Designing a small binder for a CAP domain protein

How does a small protein grip a surface where strand backbone, oily side chains and polar groups lie side by side? Backbone needs hydrogen-bond partners, oily patches need cover, and polar groups need compensation for the water they lose. That was the problem posed by this site on a CAP domain-containing protein from Nostoc.

The target sequence was: MIKRTIYGVALGTIVLSSGAIATPVTNSTFTPVSSSISSDAFKIAASSINTTALEQSVFNQINSYRTSQRLPALTRNSAIDNQARIHSQNMASGKVPFGHTGFSQRIQAIGISYTSAGENVAYNQGSTDPATTAVQGWLKSPGHLANIRGNFNKTGIGVASNSAGKVYFTQIFLR

The starting binder, 69 residues long, was: MEEEKTLLAEVSVPGALLRIYKVKGFYELTVKYKDKNGEIYKNEPPGYFLFKEEKEARKQMEETVELYL

A model of the two together, with the target as the first chain:
Amino acid sequence: MIKRTIYGVALGTIVLSSGAIATPVTNSTFTPVSSSISSDAFKIAASSINTTALEQSVFNQINSYRTSQRLPALTRNSAIDNQARIHSQNMASGKVPFGHTGFSQRIQAIGISYTSAGENVAYNQGSTDPATTAVQGWLKSPGHLANIRGNFNKTGIGVASNSAGKVYFTQIFLR
Amino acid sequence: MEEEKTLLAEVSVPGALLRIYKVKGFYELTVKYKDKNGEIYKNEPPGYFLFKEEKEARKQMEETVELYL
């Protein structure tokens, strides 16, 4: 029996924001003007949620899983990424509910001819590794695993976060 | 009651309710999750697929059922 334990990992410290783990104040050796280093280090720490890196991590992990299962690797597509990002942004802002509202419109907006499509969504909050949390959740959910194992050849991933620290993921699959 | 959807197939397994709908221009497969009492989780987005061909939707449904058995 597969347990549903995947979504709503509700807590964990948002390491990036609560850590304000600024790089240690360095000895002012990096930039031409050392007096601004601590301000720049703070800005770097405050921006340490890198949605582009999370998207790449999801893509890499999904393809690593598919390869381990002897399934063809997926090709990442920027038009698919764009629609996945828009959906994640809309969920993070509350413009649409968490789920698949508008999926057929997203697929049409991508503008790629297709015979099949699938979509996985997730969110988490407070995870030290939000991309791995999302992927592991999908892998343990047979309905979401079915998309990951599906007969697709293209994918795109979109990640967005909100001021509450929730990180939303959308992965779209096409063939 | 669904204006744009026609239910074509439904399979219930201990962990999920799977449905195929005919929708304008495509076939939709949904995978809704069940709790231990057999009730649908209301706040859980379903697994969700679109297909241009009914046979591909039915093939996916059969494969997905096997993941729940």

Every structure and binding outcome here was computed, and none was measured.

At the start, the binder's fourth strand lay along a target strand, with binder L50 and the adjoining K52 making backbone hydrogen bonds to target A117 and T115. Binder Y48 and F49 covered neighboring side chains, and a binder helix rested against the target helix around A146. Throughout, residues numbered above 69 are the target's. A script chose the mutations, and each candidate was compared with the baseline, the best design up to that point.

The first candidate, Y41F with K52N and E56K, was likely a setback. In the loop after the strand, N52 kept the backbone bond to T115 but lost lysine's contact with Y114, perhaps because asparagine is too short. Loop position 41 made no steady contact, and helical K56 only grazed T115. The baseline stood.

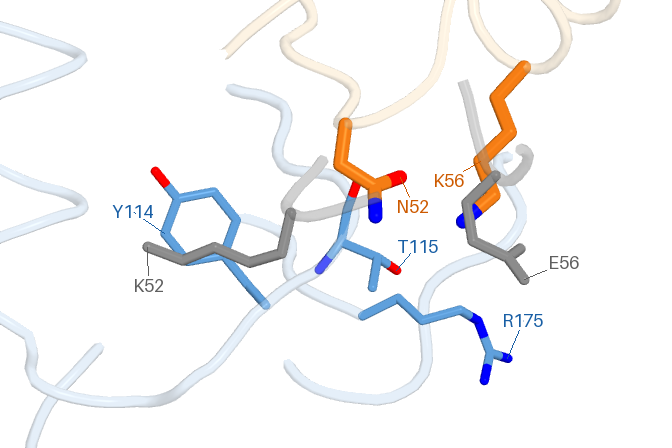
K52N and E56K near target Y114 and T115, with old side chains gray, new ones orange and target residues blue. Dashes in these pictures mark polar contacts in a single prediction; the text follows the consensus of the predictions, so the two can differ.

Under E44D and L67V, binding was predicted to be severely impaired. No reliable bound arrangement emerged, so there were no new contacts to read. Loop residue E44 had made no steady contact, whereas helical L67 had covered P142, L145 and A146. Shortening that leucine was a plausible cause, though the two mutations could not be separated. Both were dropped.

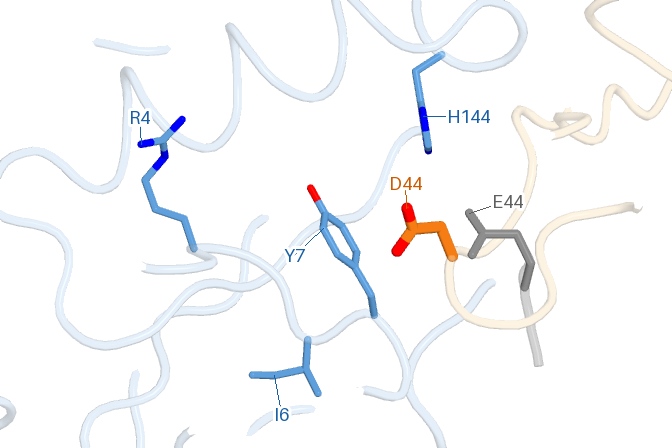
E44D with target R4, I6, Y7 and H144.

Once Y33N and F49L were introduced, the modelled binder was neither tighter nor weaker. On the third strand, N33 kept the hydrogen bond to S141 but left G143. L49 still touched N147 and F152 but no longer A146. The binder shifted, and L50 and L67 lost some packing. These losses apparently cost little, but the baseline stayed.

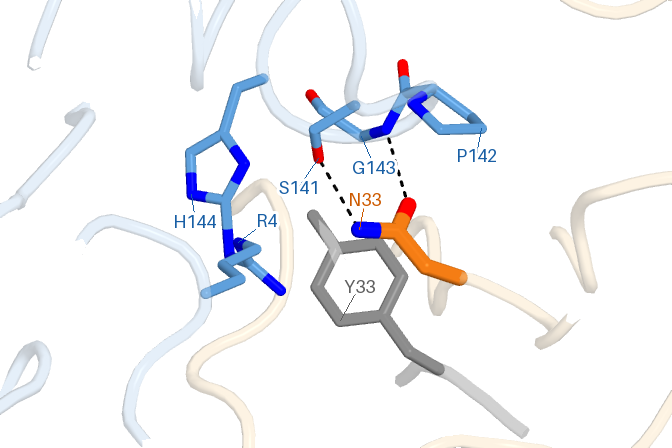
Y33N with target S141, P142, G143 and H144.

Following P14K, I40V and G47S, the binder was predicted to bind more strongly. Loop positions 14 and 40 had no steady contacts before or after. Neither had G47, on the fourth strand, but serine there lay against G143 and hydrogen-bonded to the backbone of G143 and H144. A small hydroxyl satisfying the target's backbone offered the likeliest explanation. All three mutations entered the baseline.

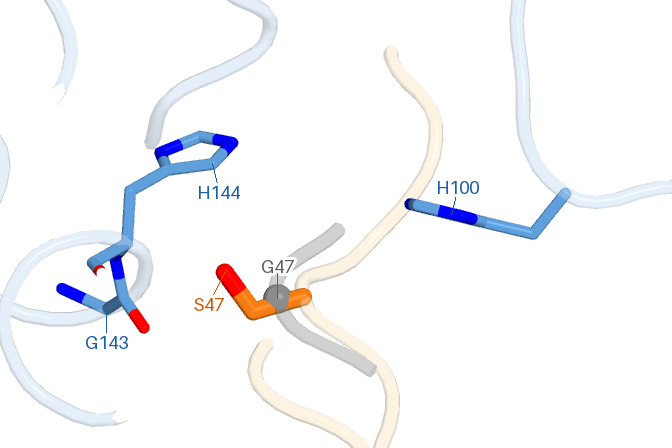
G47S with target H100, G143 and H144.

K34E, P46V and F49L together were likely a wash. Loop position 34 stayed out of contact. V46, just before the strand, kept its backbone bond to H100, added one to H144 and nestled against G143 and H144. L49 traded A146 for G118. As the binder shifted, S47 gained a bond to N147, while F26 and Y33 lost contacts. Gains and losses seemed to cancel, and nothing was kept.

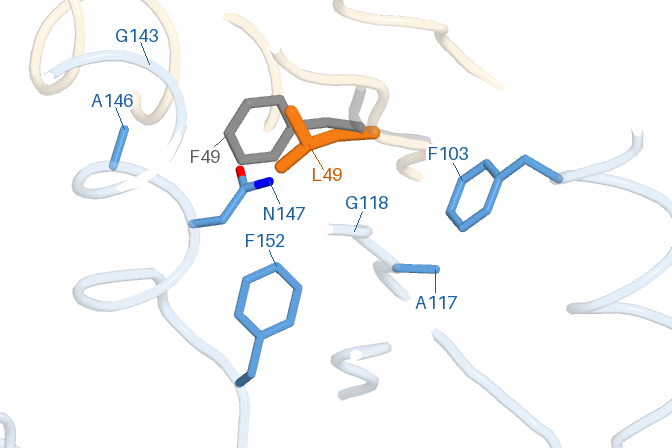
F49L with target G118, A146, N147 and F152.

With Y48V alone, predicted binding was greatly improved. Valine kept tyrosine's contacts with H100 and F103 and its backbone pairing with E119. The binder also moved, and both the V48 backbone and S47 now bonded to N147. Why might less side chain help? Valine is compact, nonpolar and well suited to strands, and it probably let this one seat more closely. Y48V joined the baseline.

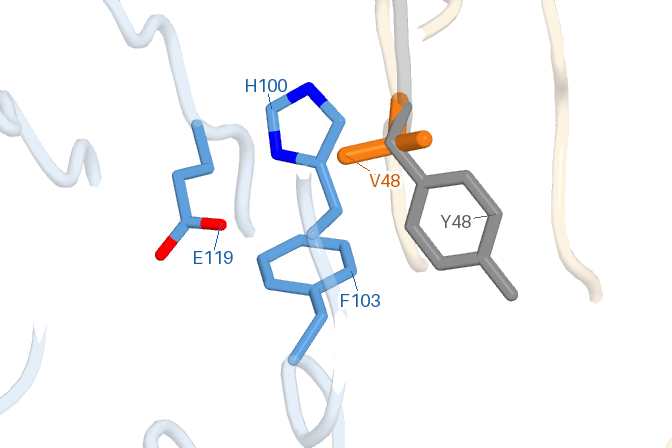
Y48V with target H100, F103 and E119.

Once K52R and L67R were in place, the binder was expected to be much weaker. R52 preserved lysine's contacts with Y114 and T115. But where L67 had touched L145, A146 and R149, arginine retained only R149, putting positive charge beside positive charge. The binder shifted, and F49, T64 and Y68 lost packing. Repulsion and lost nonpolar cover were the natural suspects. The pair was discarded.

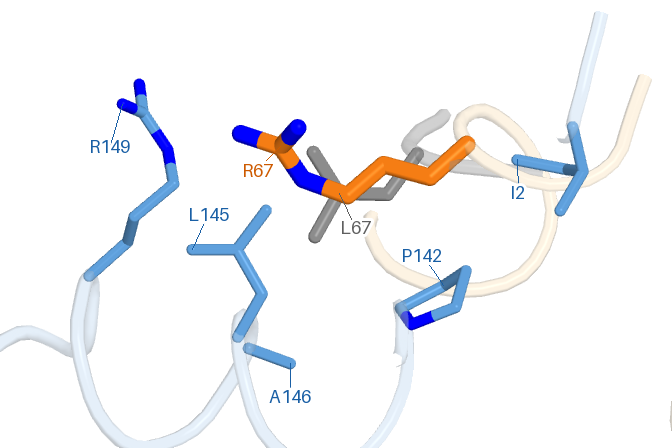
L67R with target L145, A146 and R149.

Following E4K and V48Y, the modelled binder held on far more weakly. Loop position 4 had no steady contact either way. The restored tyrosine still touched H100 and F103, but its backbone bonds to E119 and N147 were gone. In the shifted complex, S47 also lost N147 and L50 lost I107. This supported the idea that a bulky ring hindered the strand's seating, and the baseline was unchanged.

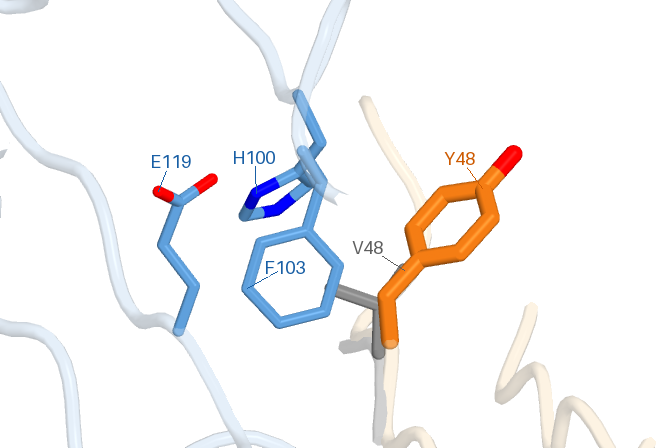
V48Y with target H100, F103 and E119.

V48T, on its own, was likely a large setback. Threonine has nearly valine's shape, with a hydroxyl replacing a methyl. It kept H100, F103 and the pairing with E119, but the backbone bond to N147 disappeared, and L50 slipped off I107. Small size was evidently not enough: the spot beside F103 seemed to want a nonpolar group too. Valine remained.

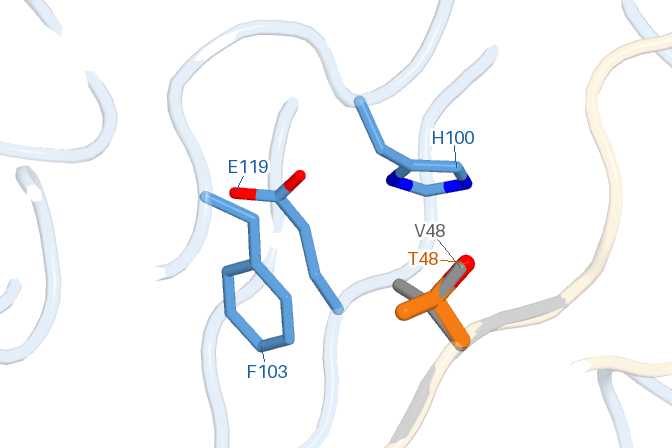
V48T with target H100, F103 and E119.

Under Y41V and K52L, computed binding was improved. Position 41 again stayed off the target. L52 made the same contacts as lysine, with Y114 and T115, while a shift brought L50 onto Y114 as well. Leucine may have completed a nonpolar patch around that ring, though its contribution was not isolated. Both mutations were carried forward.

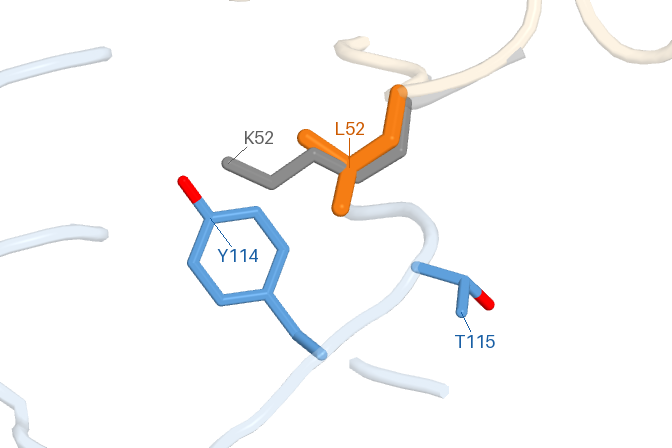
K52L with target Y114 and T115.

Once K42F and E44Y were introduced, the predicted grip became weaker. Neither loop position had a steady contact before or after, and nearby P45 and S47 actually gained packing on V121 and H144. The contacts did not explain this result, and the baseline held.

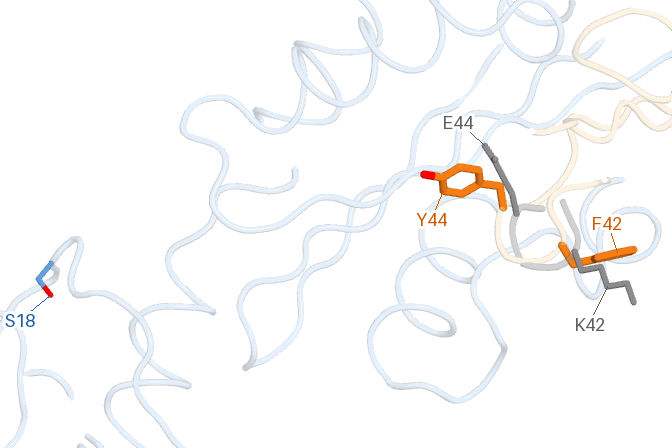
K42F and E44Y with target S18.

Following F49L and L52I, the binder was expected to bind far more weakly. I52 matched leucine's contacts, but L49 kept only N147, giving up A146 and F152. V48 lost its bond to N147, and L50 left Y114. Earlier candidates had tolerated F49L, so its cost may have depended on context, or isoleucine's different branching may have mattered. Neither was retained.

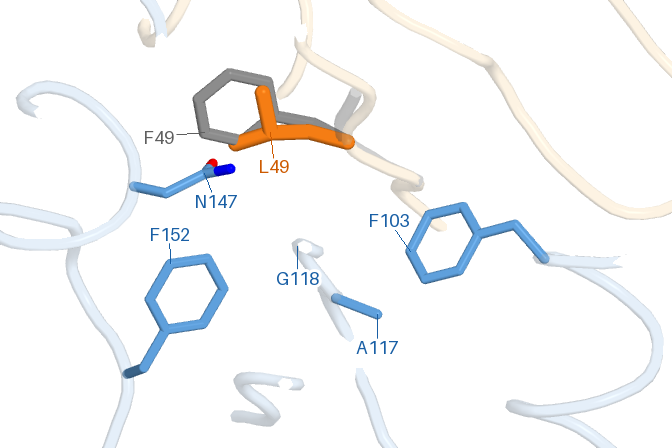
F49L, with the old binder laid onto the new pose, near target N147 and F152.

E44L with F49Q was likely a major setback. L44 made no steady contact. Q49 hydrogen-bonded to N147 but abandoned A146 and F152, while S47 lost N147 and Y68 lost its packing on G143. L50 picked up A117, but the new contacts apparently could not repay the lost nonpolar cover. The baseline stayed.

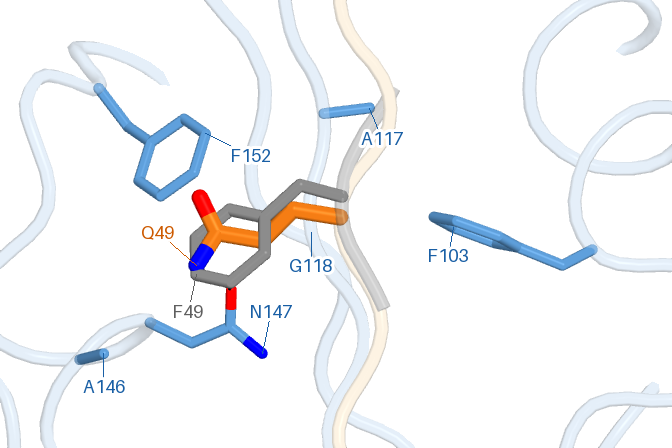
F49Q with target A146, N147 and F152.

Under E44L and L50G, modelled binding was badly impaired. Position 44 again found no steady partner. G50 kept the backbone pairing with A117 but lost leucine's contacts with F103, S104 and Y114. Binder F26 and E28 picked up contacts with that patch, seemingly without replacing the missing side chain. Glycine may also have loosened the strand. Both mutations were dropped.

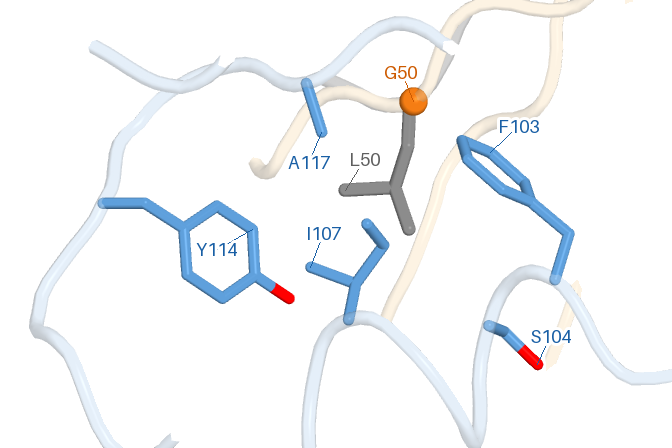
L50G with target F103, S104, Y114 and A117.

Once Y33K and E44Y were introduced, the binder was predicted to be tighter. Y33 had been touching and hydrogen-bonding to H144, whereas K33 made no steady contact. Y44, unlike the glutamate before it, lay against H144 and bonded to S141. P45 left G99 but gained V121 and a backbone bond to H144, and S47 also packed against H144. Y44 had found no partner while Y33 was present, so removing one tyrosine may have made room for the other. Both were kept.

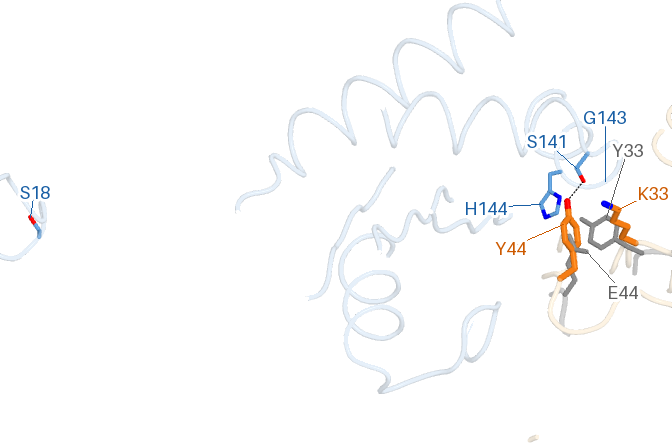
Y33K and E44Y with target S141, G143 and H144.

That candidate was the best overall, with a confidently modelled interface and far better predicted binding than the start. It carried P14K, Y33K, I40V, Y41V, E44Y, G47S, Y48V and K52L.

Its sequence was: MEEEKTLLAEVSVKGALLRIYKVKGFYELTVKKKDKNGEVVKNYPPSVFLFLEEKEARKQMEETVELYL

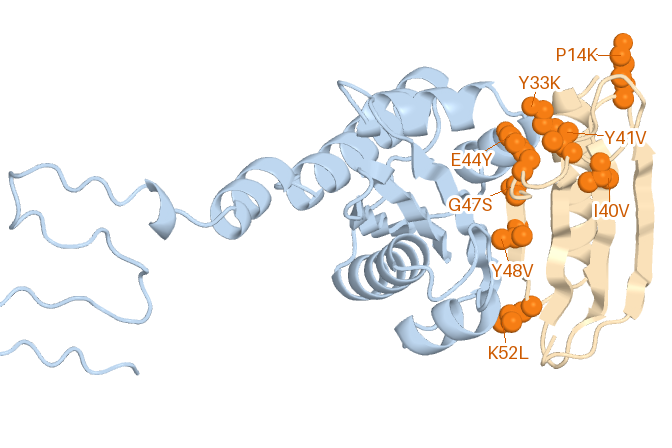
The final complex, with the target pale blue, the binder pale orange and side chains that differ from the start as orange spheres.

So what did this target want? The predictions favored a binder strand paired through positions 48, 50 and 52 with target E119, A117 and T115. The clearest preference was at 48, for compact, nonpolar valine over tyrosine or threonine. Around it, with less certainty because mutations came in groups, they favored serine at 47 for hydrogen bonds to G143 and N147, phenylalanine at 49 against A146 and F152, and leucines at 50 and 52 over the patch formed by F103 and Y114.

At the edges, they favored leucine at 67 against the target helix, and tyrosine at 44 beside S141 and H144 when paired with lysine at 33. They argued against polar groups at 48 or 49, stripping the side chain from 50, and shortening 67 or giving it a positive charge beside the target's R149.